Editing a nanobody against a Nitrospirota cupin domain protein

Target, a cupin type-2 domain-containing protein from unclassified Nitrospirota: MDRFPEFIRDTANAVASRYRSEGVHGYVFDGAKGAQAVLFECHAGGVSKEHVHPFDEYFLVIQGEYTLGIEGREITMKAGQEYHIPPGVPHDGRFIPGTRTINVFGGKRAEREG

Starting binder, a 114-residue nanobody (VHH): QVQLVESGGGLVQAGGSLRLSCAASGSISSFLAMGWYRQAPGKQRELVAAITSGGIINYADSVKGRFTLSRDNAKNTVYLQMNSLKPEDTAVYYCNVTDDESYWGQGTQVTVSS

Predicted structure:
Amino acid sequence: MDRFPEFIRDTANAVASRYRSEGVHGYVFDGAKGAQAVLFECHAGGVSKEHVHPFDEYFLVIQGEYTLGIEGREITMKAGQEYHIPPGVPHDGRFIPGTRTINVFGGKRAEREG
Amino acid sequence: QVQLVESGGGLVQAGGSLRLSCAASGSISSFLAMGWYRQAPGKQRELVAAITSGGIINYADSVKGRFTLSRDNAKNTVYLQMNSLKPEDTAVYYCNVTDDESYWGQGTQVTVSS
């Protein structure tokens, strides 16, 4: 499938624009203790600027290609590949058009469109 | 726009204490995370302690029970109380604020002599 099912893509789940790139849409689902899962549809290619967060991140590439920059190296991830980013480790990324990912954060990573 | 002013570093004997402070200008209450990272010579920057917007405090395992992070929302300031200091705590300590990007202070040196 080229996009998530409609119940995921409900605008009430949508990530606020300041936490996403143009042409990228995210849909937030909450977990315990402020954890979040965000399902991303990257209609355009783009970058994720280098940042840190004090909680774990686990993510899976569903479709397309995501290149993770971490610990001085680049890791190109394709559909079915996963990665765990420990707390406090700086990381950045870039992705091609049509990339979809599922990212799970051990804390609050983004606000919803308000 | 976020500006960070760090203070409180210095030289101390093993077993001693120091208190670091970091004052942030801007809307600190809207940030996703604020806290402290450290970098020893030849090593990567690592998480020490940070507080998330939901009030959860994450500590590195190496500092649990010895370091205490606290926040003064009225002053947009976080404090790191560092007790029972060890020579391996020697590093430059950086204040971090993270929202959609990470912002860093200039760093304050902590040196723990044996």
């Amino acid at each position: 499938m080229d996009r998530f099912p409609e119940f995921i893509r409900d605008t009430a789940n949508a990530v606020a624009s300041r936490y996403r790139s143009e042409g990228v849409h995210g849909y937030v689902f909450d977990g315990a203790k402020g954890a979040q899962a965000v399902l991303f549809e990257c209609h355009a290619g783009g970058v994720s600027k280098e940042h840190v967060h004090p909680f774990d991140e686990y993510f899976l590439v569903i479709q397309g290609e995501y290149t993770l920059g971490i610990e001085g190296r680049e890791i190109t991830m394709k559909a079915g590949q996963e990665y765990h980013i420990p707390p406090g480790v700086p990381h950045d990324g870039r992705f091609i058009p049509g990339t979809r990912t599922i990212n799970v954060f051990g804390g609050k990573r983004a606000e919803r469109e308000g | 726009q976020v500006q960070l002013v760090e203070s409180g570093g210095g030289l101390v004997q093993a077993g001693g204490s120091l208190r670091l402070s970091c004052a942030a200008s801007g809307s600190i209450s809207s940030f996703l995370a604020m806290g402290w990272y450290r970098q020893a010579p030849g090593k990567q920057r690592e998480l020490v302690a940070a507080i998330t917007s939901g009030g959860i405090i994450n500590y590195a395992d190496s500092v649990k029970g010895r370091f205490t992070l606290s926040r003064d929302n009225a002053k947009n300031t976080v404090y790191l109380q560092m007790n029972s200091l060890k020579p391996e705590d020697t590093a430059v300590y950086y204040c971090n604020v993270t929202d959609d990007e990470s912002y860093w202070g200039q760093g304050t040196q902590v040196t723990v002599s044996s």

The target site was mostly loops. It included a ring-rich stretch from His51 to Phe55, and Tyr19 with the basic residues Arg18 and Arg109 nearby. Numbering is sequential along each chain, with no antibody scheme applied. All structures and binding outcomes here were computed, and none was measured.

1. The first variant carried p.Leu32Lys in CDR1, where the leucine had rested against target Tyr19 and Arg109. This binder was predicted to bind far less avidly than the starting design, which remained the current lead. No reliable binding pose emerged. A likely reason was that lysine replaced a hydrophobic contact with a positive charge beside an arginine.

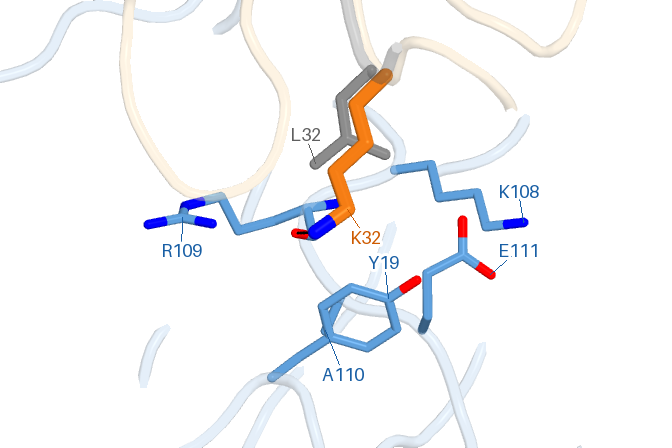
Binder edit p.Leu32Lys near target Tyr19, Lys108 and Arg109, with the old side chain gray, the new one orange and target residues blue. These views use one predicted model apiece and draw its polar contacts as dashes; some don't hold up in repeat predictions, and the text doesn't count them.

2. In CDR3, p.Thr98Phe replaced a threonine that hydrogen-bonded to the backbone of target Val52. The edit was predicted to benefit binding, and this variant became the current lead. Phe98 packed against target His51, His53, Phe55 and Arg109, and binder Asp100 gained a salt bridge to that arginine. Fitting a ring among the target's rings probably outweighed losing the hydrogen bond and some packing by binder Leu32 and Thr52.

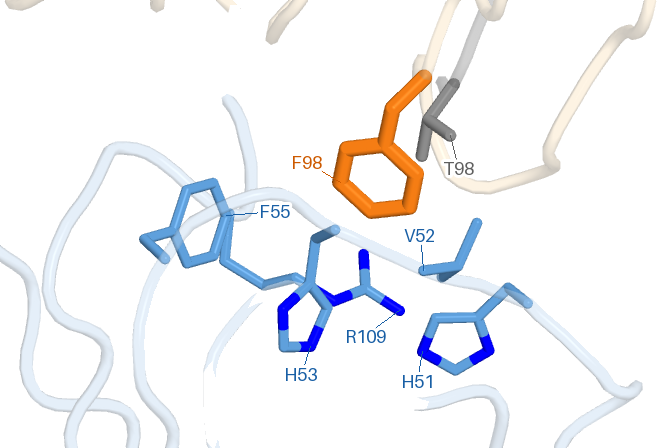
Binder edit p.Thr98Phe with target His51, His53, Phe55 and Arg109.

3. Next came p.Ser30Tyr in CDR1 with p.Asp99Asn in CDR3. Ser30 had hydrogen-bonded to target Arg18, while Asp99 had a salt bridge to that arginine and a hydrogen bond to target Tyr19. Honestly, the prediction looked like a step backward. Tyr30 leaned on Tyr19 and Asn99 only grazed it. Neither held Arg18, a plausible cost that could not be assigned to one edit.

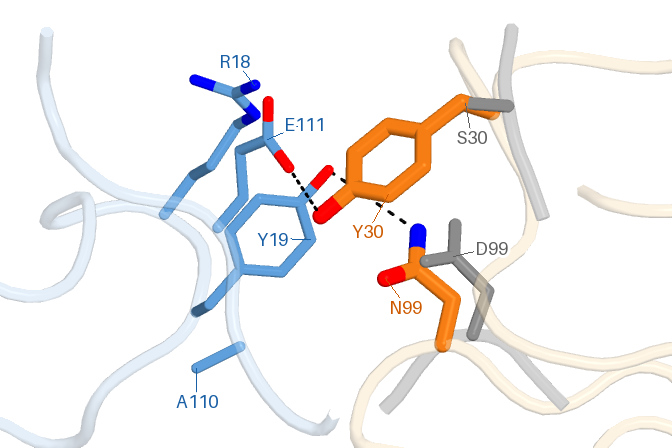
Binder edits p.Ser30Tyr and p.Asp99Asn with target Arg18 and Tyr19.

4. This variant combined p.Ser53Ala in CDR2 with p.Phe98Tyr. Ser53 had brushed target Lys108, and Phe98 had contacted target His51, His53, Phe55 and Arg109. The binder was expected to bind less avidly than the current lead. Ala53 packed against Lys108, and Tyr98 kept the ring contacts but lost Arg109. The added hydroxyl may have fitted poorly, though it was not tested alone.

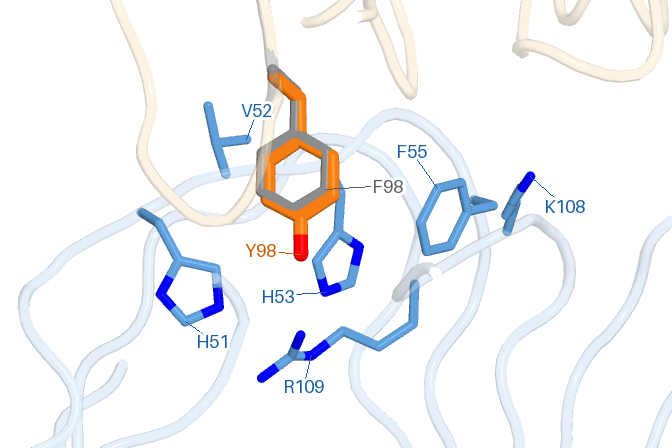
Binder edit p.Phe98Tyr with target His51, His53, Phe55 and Arg109.

5. The edits p.Leu32Ile and p.Ala50Leu changed a leucine lying against target Lys108 and Arg109 and a CDR2 alanine against target Pro54. Together they were predicted to be highly detrimental. The binder could not be placed with confidence. Leucine may have crowded Pro54, or isoleucine's branch near the backbone may have distorted CDR1.

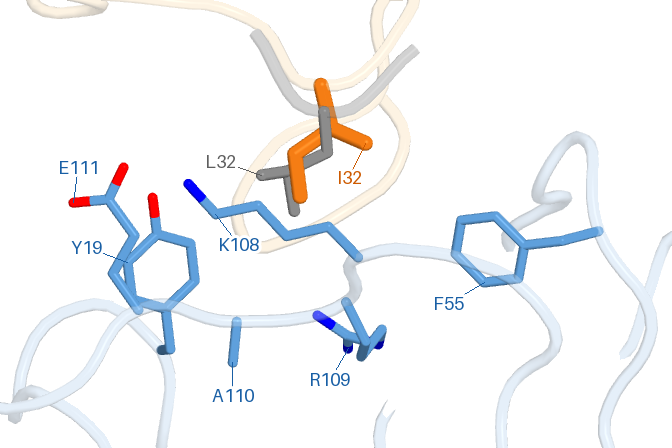
Binder edit p.Leu32Ile with target Tyr19, Lys108 and Arg109.

6. In CDR1, p.Ser29Trp replaced a serine that only skimmed target Arg18. In the model this looked like a wash, and it was not kept. Trp29 found no lasting contact, suggesting that its bulk stayed outside the interface. Elsewhere, binder Leu32 regained target Tyr19 while binder Leu47 lost target Pro87.

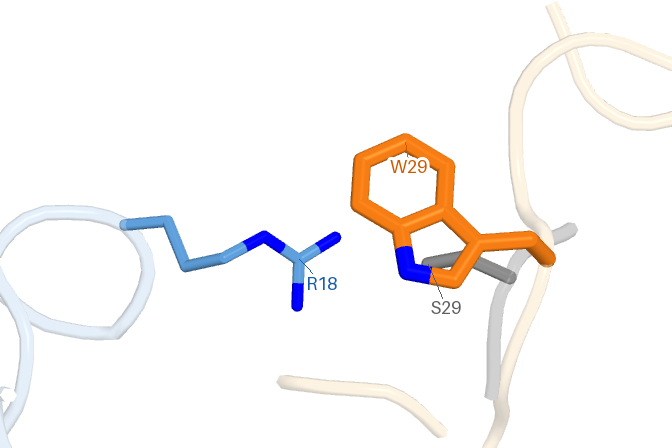
Binder edit p.Ser29Trp with target Arg18.

7. Two CDR3 edits, p.Asn96Ser and p.Phe98Ile, came together. Asn96 had minimal contact with target Val52, while Phe98 sat among the target's rings. Predicted binding was far less avid than for the current lead, with no dependable pose. Isoleucine may have been a poor substitute for a flat ring. However, threonine at 98 had supported a pose, so ring loss alone was an incomplete explanation.

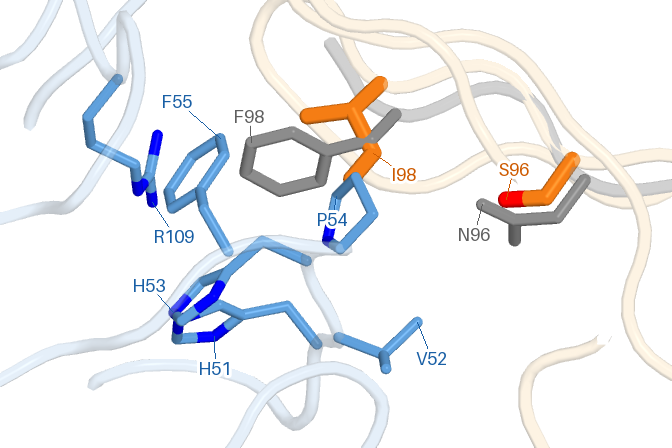
Binder edits p.Phe98Ile and p.Asn96Ser with target His51 through Phe55.

8. This variant paired p.Asn58Asp in CDR2 with p.Asp100Glu in CDR3. Asn58 had hydrogen-bonded to the backbone of target Pro54, and Asp100 had touched target Tyr19 and formed a salt bridge with Arg109. The pair was predicted to be detrimental. Glu100 kept both interactions, whereas Asp58 hardly reached Pro54. A carboxylate near a backbone carbonyl, or glutamate's extra flexibility, could have been responsible.

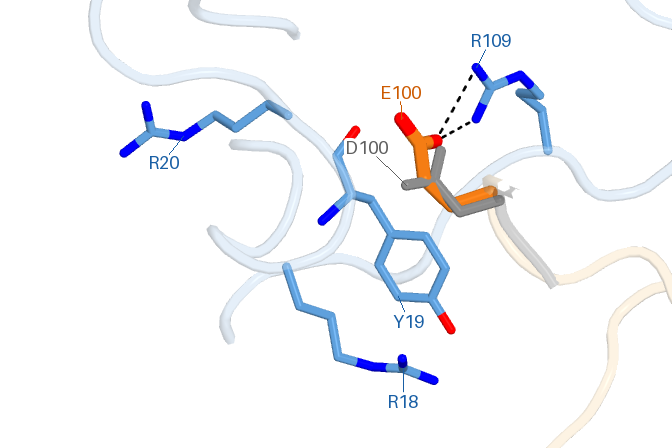
Binder edit p.Asp100Glu with target Tyr19 and Arg109.

9. In CDR3, p.Phe98Gly and p.Ser102Thr changed the ring facing target His53 and Phe55 and a serine hydrogen-bonded to the backbone of target Val52. Frankly, the computed result looked like a large step backward. No convincing complex formed. Glycine probably left a gap and loosened the loop, although the threonine may also have contributed.

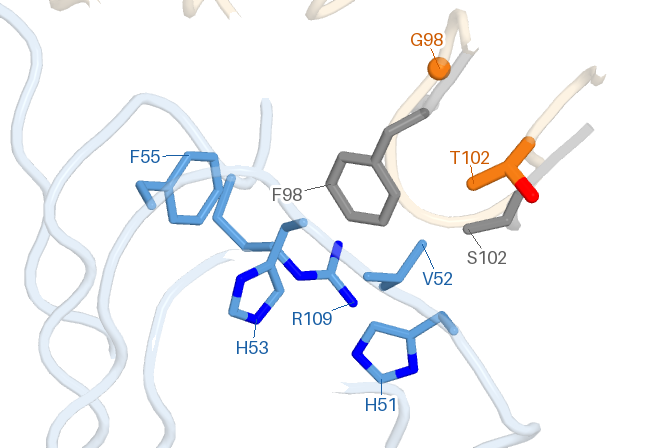
Binder edits p.Phe98Gly and p.Ser102Thr with target His51, Val52, His53 and Phe55.

10. Here p.Asn96Leu accompanied p.Asp99Asn. Asn96 had grazed target Val52, and Asp99 had held target Arg18 and Tyr19. This binder was expected to bind far less avidly than the current lead, and its pose was unresolved. Both variants containing Asn99 had now lost ground, consistent with a need for the negative charge, but each carried a second edit.

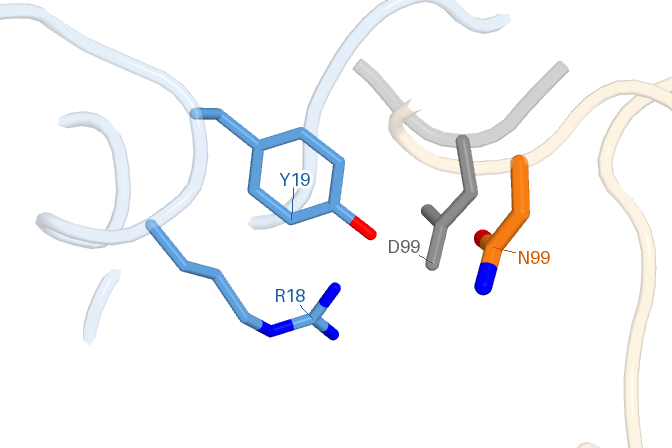
Binder edit p.Asp99Asn with target Arg18 and Tyr19.

11. In CDR2, p.Thr52Ile came with p.Gly54Glu. Thr52 had only brushed target Phe55, and binder Gly54 had no persistent contact. The pair was predicted to be beneficial, and both edits entered the current lead. Ile52 packed against target Pro54 and Phe55, and its backbone hydrogen-bonded to that of target Lys108. Binder Leu32 picked up target Tyr19 and Glu111, and binder Ser53 reached target Gly34. Since Glu54 had no steady partner, better hydrophobic packing by Ile52 was the likelier cause, though it was not isolated.

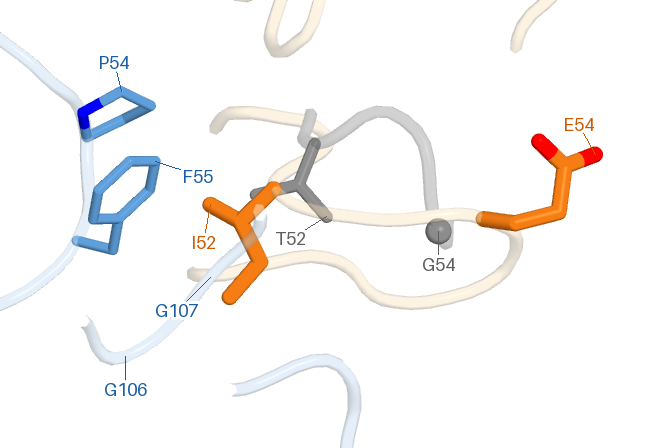
Binder edits p.Thr52Ile and p.Gly54Glu with target Pro54 and Phe55.

12. The next variant carried p.Met34Val in CDR1 and p.Asp100Tyr. Met34 had no stable target contact, while Asp100 lay against target Tyr19 and paired with Arg109. Honestly, the prediction looked like an improvement, and this became the current lead. Tyr100 packed against target Tyr19, Arg20 and Arg109 and hydrogen-bonded to the backbone of Ser21. That broader contact may have repaid the lost salt bridge, along with lost contacts from binder Ile52, Ser53 and Phe98 to target Lys108, Gly34 and His51, respectively. Val34 stayed off the interface but could have acted indirectly.

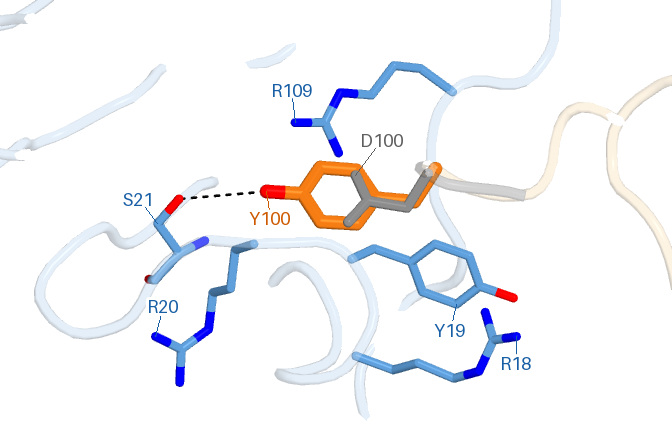
Binder edit p.Asp100Tyr with target Tyr19, Arg20, Ser21 and Arg109.

13. The reversion p.Ile52Thr was combined with p.Phe98Pro. Both old residues had contacted target Pro54 and Phe55, and Phe98 also touched target His53. Modelled binding was far less avid than for the current lead. Pro98 kept those partners, but Thr52 disengaged, binder Asn58 lost its hydrogen bond, and binder Asp99 let go of target Tyr19. New contacts from binder Glu54 and Tyr100 apparently did not compensate. Proline may have bent CDR3 while threonine weakened CDR2 packing.

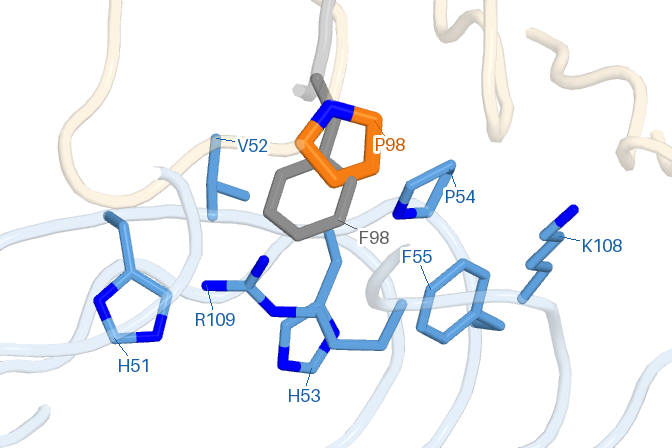
Binder edit p.Phe98Pro with target His53, Pro54 and Phe55.

14. In CDR1, p.Ile28Leu changed a residue with no sustained target contact. The edit was predicted to be neutral and was not carried forward. Leu28 also stayed clear of the target, which probably explained the result, although binder Phe98 gained a contact with target Val52.

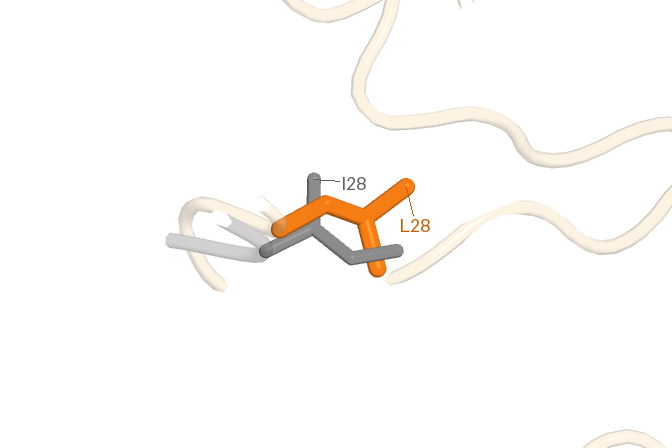
Binder edit p.Ile28Leu, with no target residue close enough to draw.

15. In CDR2, p.Ile56Asp and p.Asn58Ile replaced an isoleucine against target Lys33 and the asparagine bonded to the backbone of target Pro54. The computed result looked like a wash, so the current lead stood. Asp56 scarcely met Lys33, and Ile58 rested on Pro54. Binder Ile52 lost target Phe55, while binder Ser53, Glu54 and Ser102 gained target Lys108, Lys33 and His51, respectively. Gains and losses may have cancelled.

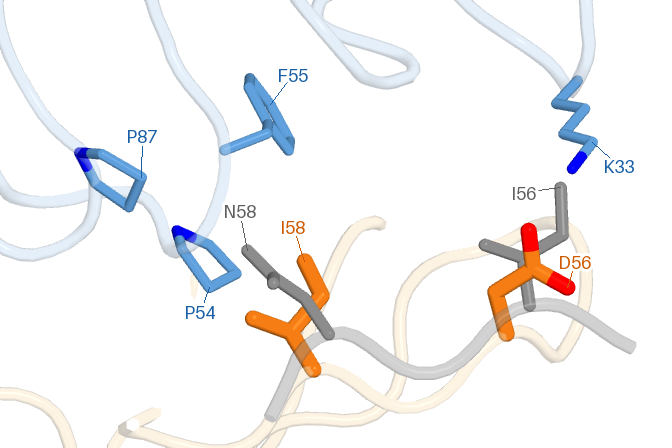
Binder edits p.Asn58Ile and p.Ile56Asp with target Lys33, Pro54 and Phe55.

16. On its own, p.Asn58Gly removed the side chain that hydrogen-bonded to the backbone of target Pro54. This binder was expected to bind about as avidly as the current lead and was not adopted. Gly58 made no steady contact, so the bond appeared dispensable. The setback in variant 8 therefore more likely came from the new charge at 58 or from Glu100.

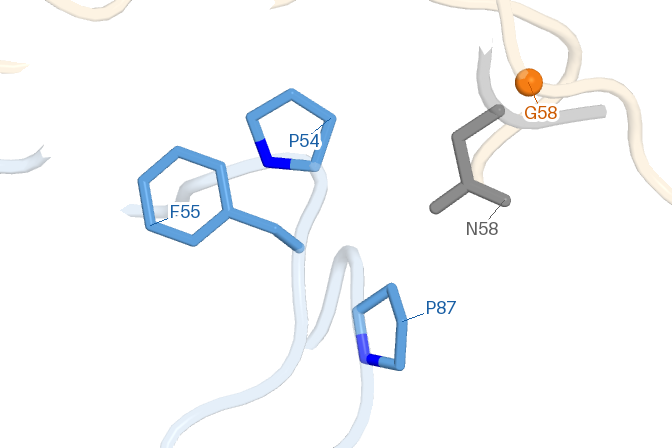
Binder edit p.Asn58Gly with target Pro54, Phe55 and Pro87.

17. This variant joined p.Ile52Phe with p.Tyr100Lys. Ile52 had covered target Pro54 and Phe55, and Tyr100 had engaged target Tyr19, Arg20, Ser21 and Arg109. The pair was predicted to be strongly detrimental, and no trustworthy pose remained. Lysine may have been repelled by the arginines, and phenylalanine may have been too bulky at 52.

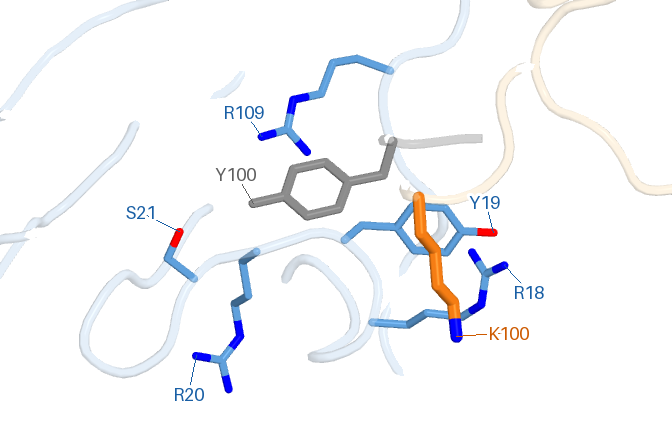
Binder edit p.Tyr100Lys, laid onto the earlier design's pose, with target Tyr19, Arg20, Ser21 and Arg109.

The best design overall was variant 12, carrying p.Met34Val, p.Thr52Ile, p.Gly54Glu, p.Thr98Phe and p.Asp100Tyr. Its predicted binding was far better than the starting design's, and its interface was modelled with confidence.

Final sequence: QVQLVESGGGLVQAGGSLRLSCAASGSISSFLAVGWYRQAPGKQRELVAAIISEGIINYADSVKGRFTLSRDNAKNTVYLQMNSLKPEDTAVYYCNVFDYESYWGQGTQVTVSS

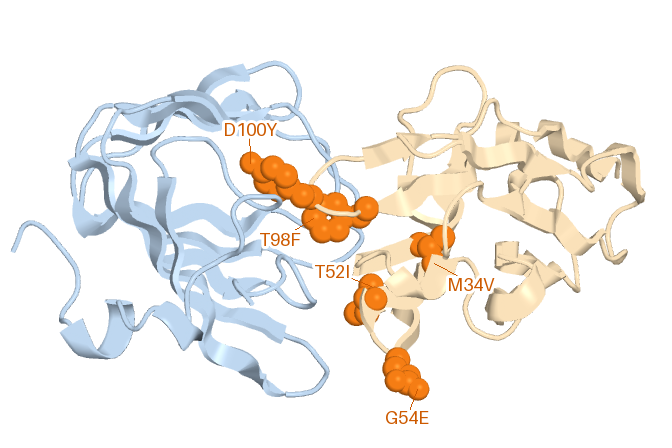
The whole final complex, with the target pale blue, the binder pale orange and side chains that differ from the start as orange spheres.

For this target, the predictions favored hydrophobic and aromatic packing on two patches. Target His53, Pro54 and Phe55 were best served by phenylalanine at binder position 98, the only gain traced to a single edit, and by isoleucine at 52. The patch around target Tyr19, Arg18, Arg20 and Arg109 favored leucine at binder position 32, aspartate at 99 and tyrosine at 100. The evidence for 52, 99 and 100 came from paired edits. In support, binder Ala33, Leu47 and Ala50 met target Pro54, binder Tyr37, Ser102 and Trp104 met target Val52, and binder Glu101 paired with target Lys49.

The predictions argued against lysine at binder position 32. With the caution that paired edits require, they also disfavored lysine at 100, neutralizing Asp99, replacing Phe98 or Asn96, and enlarging Ala50 or Ile52. Binder positions 28, 29, 56 and 58 accepted changes without predicted gain, though aspartate at 58 remained suspect.